Scientist: The site on glycine cleavage system H protein mixes charged side chains with hydrophobic patches, so a nanobody must pair charges while covering greasy surface.

Target: MVNVPEGLRYTKTHEWVNVEDGVATMGATDYAQSELGDITYIELPEPGTEVTQTEPMGVIESVKAASDVYAAVSGEVTEINQDVVDAPETVNSSPYDAWFVRIRMSNPEELDNLMNAEDYETYVAEQEGGH

Starting nanobody: QVQLVETGGGLVQPGGSLRLSCTASGFPFFVYEMHWVRQAPGKGLEWLSSIDGIIGKTSYADSVKGRFTISRDNAKNTLYLQMNSLQPDDTAVYFCARELELFRGSRIDYWGQGTQVTVSS

The two are predicted to dock like this:
Amino acid sequence: MVNVPEGLRYTKTHEWVNVEDGVATMGATDYAQSELGDITYIELPEPGTEVTQTEPMGVIESVKAASDVYAAVSGEVTEINQDVVDAPETVNSSPYDAWFVRIRMSNPEELDNLMNAEDYETYVAEQEGGH
Amino acid sequence: QVQLVETGGGLVQPGGSLRLSCTASGFPFFVYEMHWVRQAPGKGLEWLSSIDGIIGKTSYADSVKGRFTISRDNAKNTLYLQMNSLQPDDTAVYFCARELELFRGSRIDYWGQGTQVTVSS
Repeated sequence: MVNVPEGLRYTKTHEWVNVEDGVATMGATDYAQSELGDITYIELPEPGTEVTQTEPMGVIESVKAASDVYAAVSGEVTEINQDVVDAPETVNSSPYDAWFVRIRMSNPEELDNLMNAEDYETYVAEQEGGH
Repeated sequence: QVQLVETGGGLVQPGGSLRLSCTASGFPFFVYEMHWVRQAPGKGLEWLSSIDGIIGKTSYADSVKGRFTISRDNAKNTLYLQMNSLQPDDTAVYFCARELELFRGSRIDYWGQGTQVTVSS
């Protein structure tokens, strides 16, 4: 059973996003951490980096796999969560508290390319081969 | 329920044009990569084109590149195929197909029933 909080937006590559005052806070979803397994390493862009929606901006590694972290929105990274970089396992235990970056959005219309919780639940259920 | 319904097929003279439509329902259409595939009489399936849902990146088979244009309108849940310079060997049933992107890998998981295109003088 996968936790999908209401009120967040979601990418097809399994990042969650919370938006306040034109700033997007994002991380990996509960589904993403469950599929990756025990997370051992996270690499994030430095503050000041420009990122583009759908393009890779970081790396997340587990005992079994490595995956790109994709920018959920375009804009400038203003802050990174060093606590998560220092303790990557917090993504497994608290994915929706373990935010990765904050991005000052350059194009708010890009939020229309993201799923709400209901759509994301449908999307994830089909990947698990639901009945 | 996932549904894909193709329309716009018909009879056309060589050198002519047709625009196929595929109306989707039952899923968040904008998320999924969509494909056009055809089956000529007595032959196997031939992949023609795909289009990404978010950034709209397109790909084409060499056999149709330059003549066919895939597009989509996410607000209308509709996929399109503009076919120009049609020749008799383009005669086929044309299918709309949805790609399911799995955490590792992907596959086509739903097909429409197809629409017939016949190119003949």

Colleague: All structures and outcomes here are computed, and real binding may differ. Numbering is sequential along each chain, not by antibody convention.

Scientist: Binder Phe30 rests on target Asn113, Leu114 and Met115, and binder Arg98 pairs with target Glu126. Is p.Phe30Arg + p.Arg98Tyr a predicted upgrade or downgrade?

Colleague: A large downgrade, with no reliable pose. Losing hydrophobic packing and a salt bridge together may explain it.

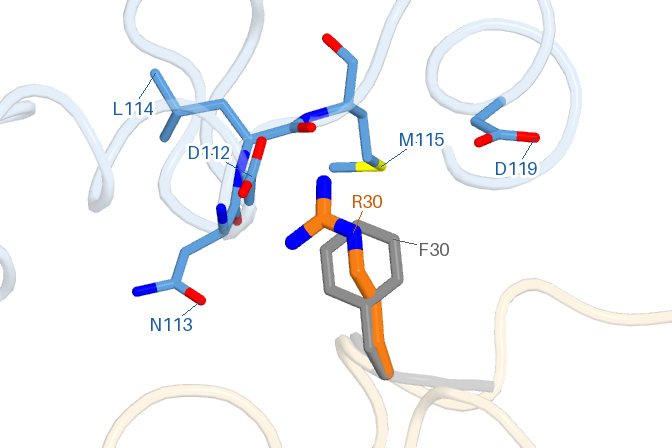
Swap p.Phe30Arg overlaid on the earlier pose, old side chain gray and new orange, with target residues including Asn113 and Met115 in blue. Dashes in these pictures mark polar contacts in a single prediction; a bond that most other predictions lack is treated as absent in the text.

Scientist: Binder Pro28 touches target Asp119, and binder Ile55 grazes target Thr54. Is p.Pro28Val + p.Ile55Leu bad news?

Colleague: No, predicted binding rises, and this mutant becomes the template for further swaps. Val28, in CDR1, meets target Met115, Asp119 and Thr122, while Leu55 stays peripheral. The broader packing may help, although binder Phe30 loses target Leu114.

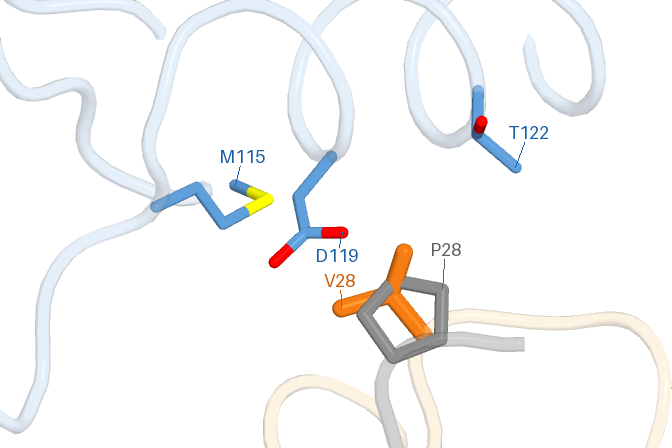
Swap p.Pro28Val with target Met115, Asp119 and Thr122.

Scientist: Binder Ile54 contacts target Asn113, and binder Leu102 brushes target Gln127. Is p.Ile54Met + p.Leu102His likely to strengthen binding?

Colleague: No, it probably weakens it. Met54 adds target Gln53 and Thr54, and His102 hydrogen-bonds to target Glu35, so the contacts don't explain the decline.

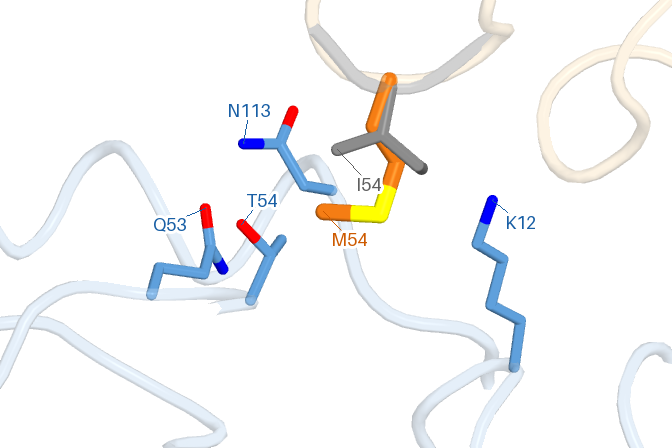
Swap p.Ile54Met with target Gln53, Thr54 and Asn113.

Scientist: Does p.Phe30His + p.Arg98Leu impair binding? The old residues engage target Asn113 and Met115, and Glu126, respectively.

Colleague: Yes, predicted binding is severely impaired, and no dependable pose emerges. Histidine is more polar than phenylalanine and leucine cannot pair charges; either could matter.

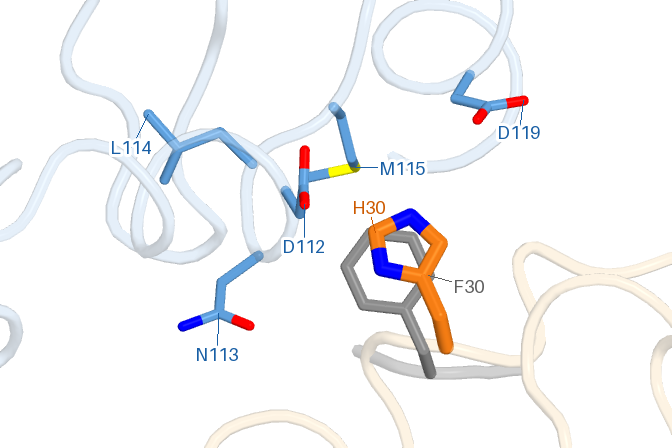
Swap p.Phe30His with target Asn113, Leu114 and Met115.

Scientist: Binder Phe103, in CDR3, nestles among target His14, Tyr31, Ala32, Glu35 and Leu36. Binder Asp109 lies near the likewise negative target Glu126. Does p.Phe103Arg + p.Asp109Lys lose or gain affinity?

Colleague: It loses much predicted affinity, and its placement is uncertain. Putting charge where the ring sat probably outweighs any relief of repulsion.

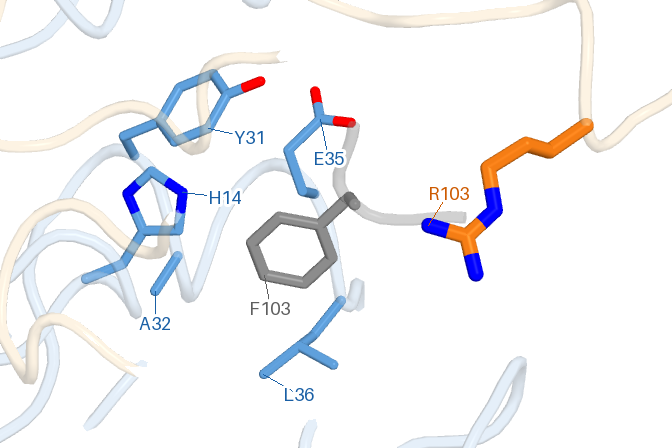
Swap p.Phe103Arg overlaid on the earlier pose, with target His14, Glu35 and Leu36.

Scientist: Binder Tyr32 leans on target Tyr123, while binder Arg104 has no steady partner. Is p.Tyr32Phe + p.Arg104Phe an upgrade or a downgrade?

Colleague: A large predicted upgrade, and the new template. Phe32 keeps target Tyr123, and Phe104 reaches target Ala65. Extra hydrophobic burial is a plausible reason, though neither swap is tested alone.

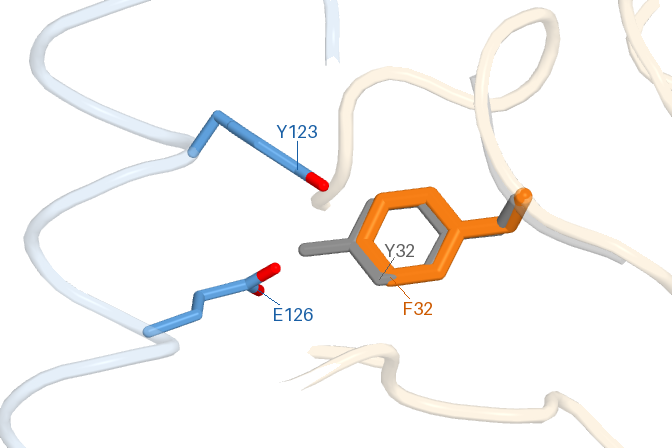
Swap p.Tyr32Phe with target Tyr123 and Glu126.

Scientist: Binder Asp52 forms a salt bridge with target Lys12, and binder Arg107 hydrogen-bonds to target Gly130's backbone. Is p.Asp52Glu + p.Arg107Gly bad news?

Colleague: Yes, modelled binding suffers. Both contacts vanish. Glutamate keeps the charge but may be too long, and glycine has no side chain to offer.

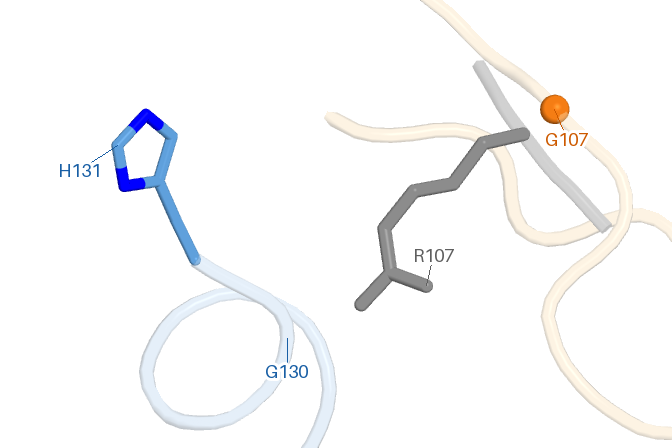
Swap p.Arg107Gly with target Gly130 and His131.

Scientist: Binder Leu55 skims target Thr54, and binder Leu102 skims target Gln127 and Gly130. Is p.Leu55Arg + p.Leu102Gln likely to strengthen binding?

Colleague: No, weaker binding is expected. Arg55 settles against target Thr54, while Gln102 only grazes target Gln127. These contacts give no clear cause.

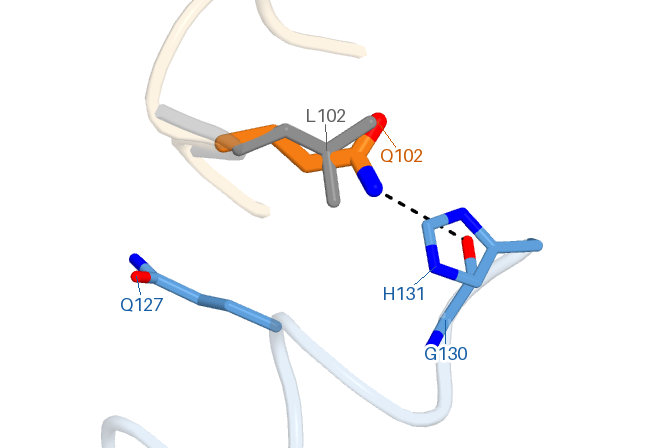
Swap p.Leu102Gln with target Gln127 and Gly130.

Scientist: Beside the loosely engaged binder Leu102, Phe103 covers target His14, Ala32, Glu35 and Leu36. Does p.Leu102Phe + p.Phe103Glu impair binding?

Colleague: Yes, greatly, in the prediction. The pose shifts, Phe102 finds no partner, and Glu103 just reaches target Ala66 and Ser67. Binder Asp52, Glu101 and Phe104 lose their links to target Lys12, Gln127 and Ala65, respectively. Target Glu35 may repel the new carboxylate.

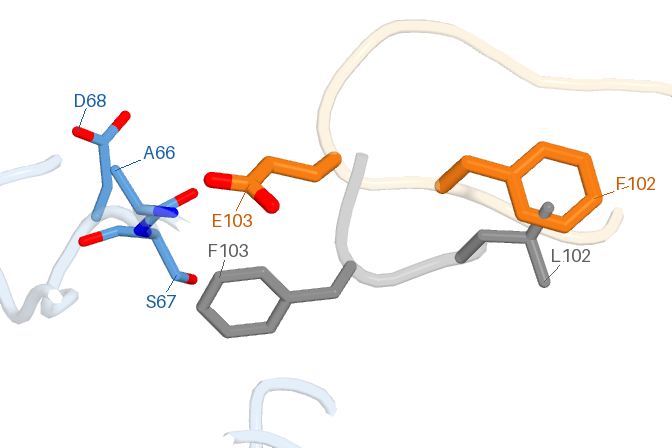
Swaps p.Leu102Phe + p.Phe103Glu with target Ala66 and Ser67, the old binder overlaid on the new pose.

Scientist: Binder Arg98 pairs with target Glu126, and binder Leu100 brushes target Glu126 and Gly130. Does p.Arg98Ser + p.Leu100His lose or gain affinity?

Colleague: Computed affinity falls sharply. His100 meets target Gln127, but Ser98 holds nothing, and binder Glu101 loses its bridge to target Lys12. The missing charge pairs probably dominate.

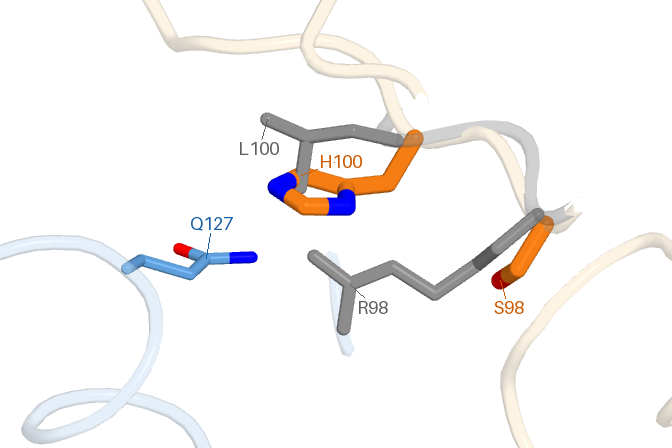
Swaps p.Arg98Ser + p.Leu100His with target Gln127, the old binder overlaid on the new pose.

Scientist: Binder Leu55 grazes target Thr54, and binder Phe104 covers target Ala65. Is p.Leu55Gly + p.Phe104Arg an upgrade or a downgrade?

Colleague: A steep predicted downgrade, without a trustworthy pose. This fits a useful role for Phe104, though glycine could also loosen CDR2.

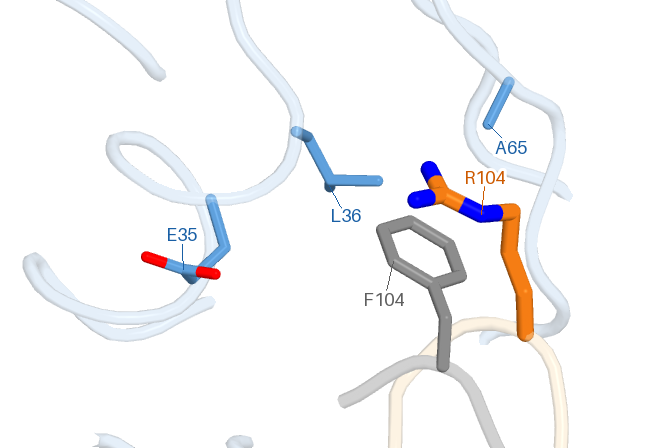
Swap p.Phe104Arg with target Glu35, Leu36 and Ala65.

Scientist: Binder Leu102 lies lightly against target Gln127 and Gly130, and binder Phe103 fills the patch around target Leu36. Is p.Leu102Thr + p.Phe103Ile bad news?

Colleague: Yes, predicted binding suffers. Neither new residue makes steady contact, and binder Phe104 leaves target Ala65, although binder Phe30 regains target Leu114. Hydrophobicity alone seems insufficient at 103.

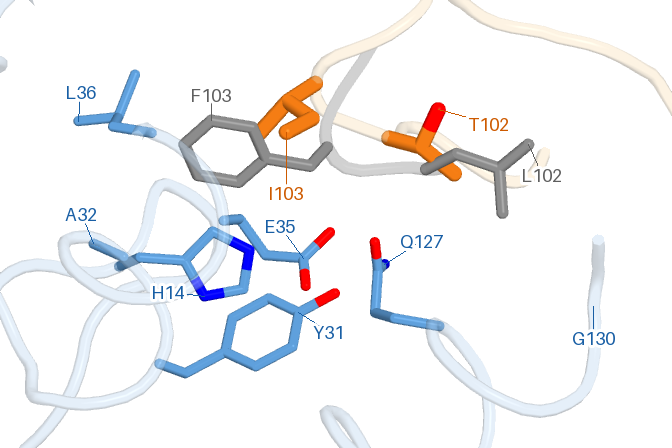
Swaps p.Leu102Thr + p.Phe103Ile with target His14, Leu36 and Gln127.

Scientist: Is p.Arg98His + p.Phe103Arg likely to strengthen binding? It replaces the partners of target Glu126 and that Leu36 patch.

Colleague: No, it probably weakens it greatly. His98 hydrogen-bonds to target Glu126, but Arg103 keeps only target Glu35. Both bridges to target Lys12 and the hydrogen bond to target Gln127 disappear, suggesting that the anchors depend on each other.

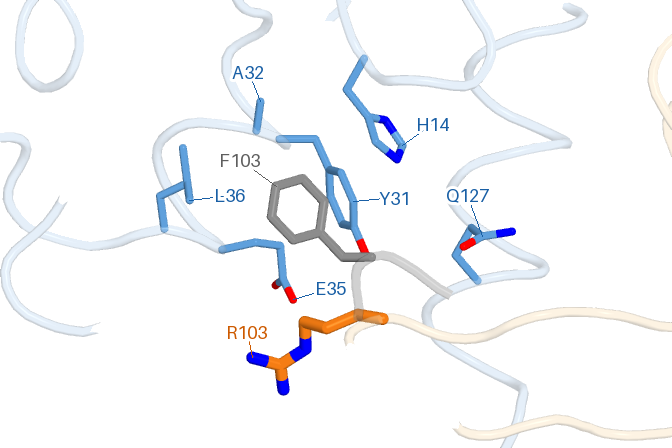
Swap p.Phe103Arg with target His14, Glu35 and Leu36.

Scientist: Binder Val28 sits against target Met115, Asp119 and Thr122, with binder Phe103 in its usual patch. Does p.Val28Arg + p.Phe103Trp impair binding?

Colleague: Yes, modelled binding is badly impaired, with no convincing pose. Both replacements are larger, so crowding at either site is plausible.

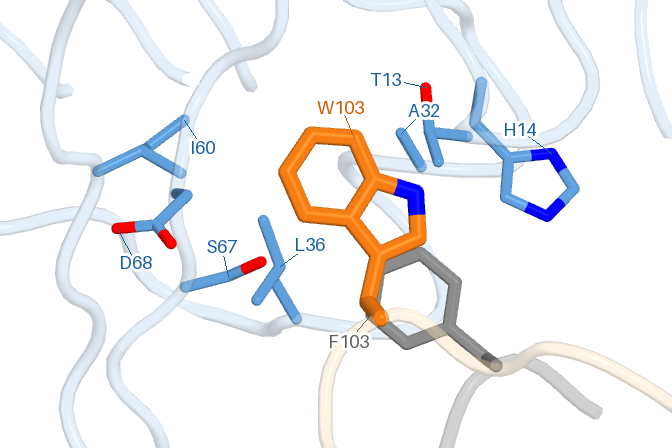
Swap p.Phe103Trp with target His14, Ala32 and Leu36.

Scientist: Does p.Val28Thr + p.Arg107Ile lose or gain affinity? It alters that same valine and the arginine bonded to target Gly130.

Colleague: It loses a great deal of predicted affinity. Thr28 merely brushes target Asp119, Ile107 has no partner, and binder Phe30 loses target Met115, though binder Glu101 adds packing against target Lys12. Threonine resembles valine in shape, so its polarity or the lost hydrogen bond may be responsible.

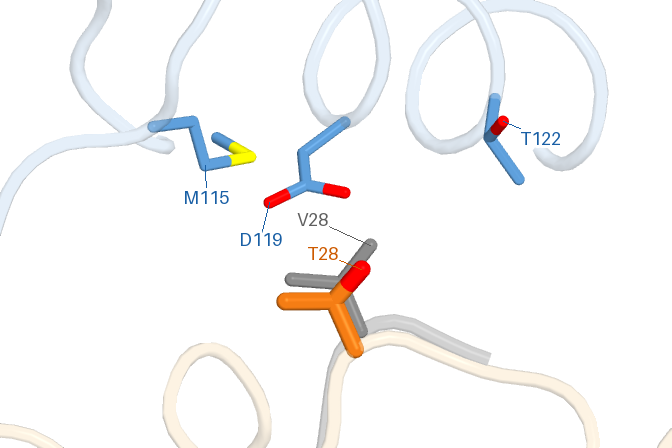
Swap p.Val28Thr with target Met115, Asp119 and Thr122.

Scientist: Binder Phe27 grazes target Glu126, and binder Phe30 rests on target Asn113 and Met115. Is p.Phe27His + p.Phe30Tyr an upgrade or a downgrade?

Colleague: A large predicted downgrade. His27 meets target Thr122 and Tyr30 hydrogen-bonds to target Asp119, but the pose moves and binder Val28 loses target Met115. The polar groups may pull CDR1 out of position.

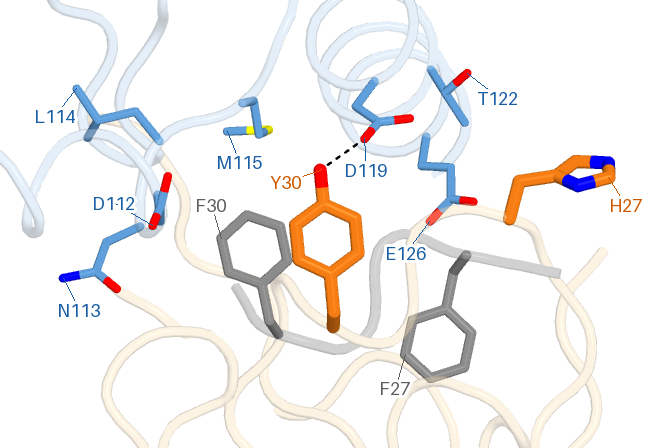
Swaps p.Phe27His + p.Phe30Tyr with target Met115, Asp119 and Thr122.

Scientist: Binder Phe32 lies against target Tyr123, and binder Leu102 skims target Gln127 and Gly130. Is p.Phe32Leu + p.Leu102Asn bad news?

Colleague: Yes, predicted binding suffers heavily. Leu32 hardly reaches target Tyr123, which binder Val28 now contacts, and Asn102 grazes target Gln127. Lost ring packing may contribute, though every mutant changing Leu102 also fares worse.

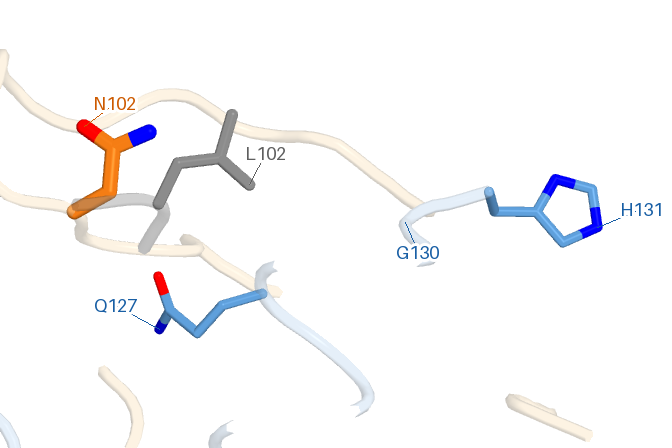
Swap p.Leu102Asn with target Gln127 and Gly130.

Scientist: Which design is best overall?

Colleague: The template carrying p.Pro28Val + p.Tyr32Phe + p.Ile55Leu + p.Arg104Phe, with a confidently modelled interface and far better predicted binding than the start: QVQLVETGGGLVQPGGSLRLSCTASGFVFFVFEMHWVRQAPGKGLEWLSSIDGILGKTSYADSVKGRFTISRDNAKNTLYLQMNSLQPDDTAVYFCARELELFFGSRIDYWGQGTQVTVSS

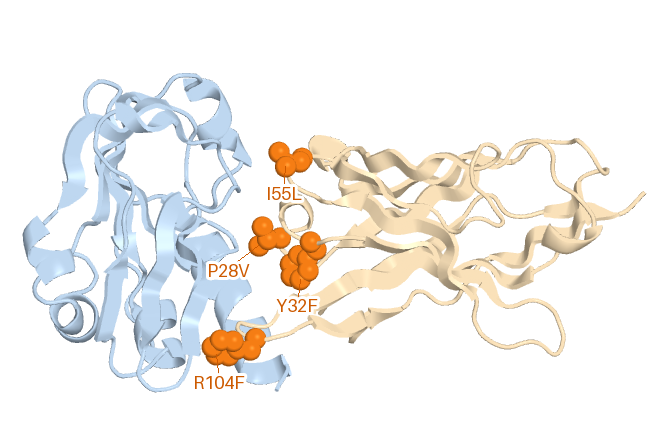
The final complex, target pale blue and binder pale orange, with changed side chains as orange spheres.

Scientist: What does this target want from a binder?

Colleague: The predictions favor a hydrophobic CDR1, with Val28, Phe30, Val31 and Phe32 covering the area around target Met115 and Tyr123, and binder Ile54 against target Asn113. In CDR3, they favor Phe103 against target His14, Ala32, Glu35 and Leu36, and binder Phe104 over target Ala65. Charged binder residues complete the interface: Asp52 and Glu101 for target Lys12, Arg98 for target Glu126, and Arg107 for target Gly130's backbone.

Paired swaps leave individual effects uncertain, but the predictions argue against adding polarity to CDR1, replacing the phenylalanines or disturbing the salt bridges, even when new contacts appear in exchange.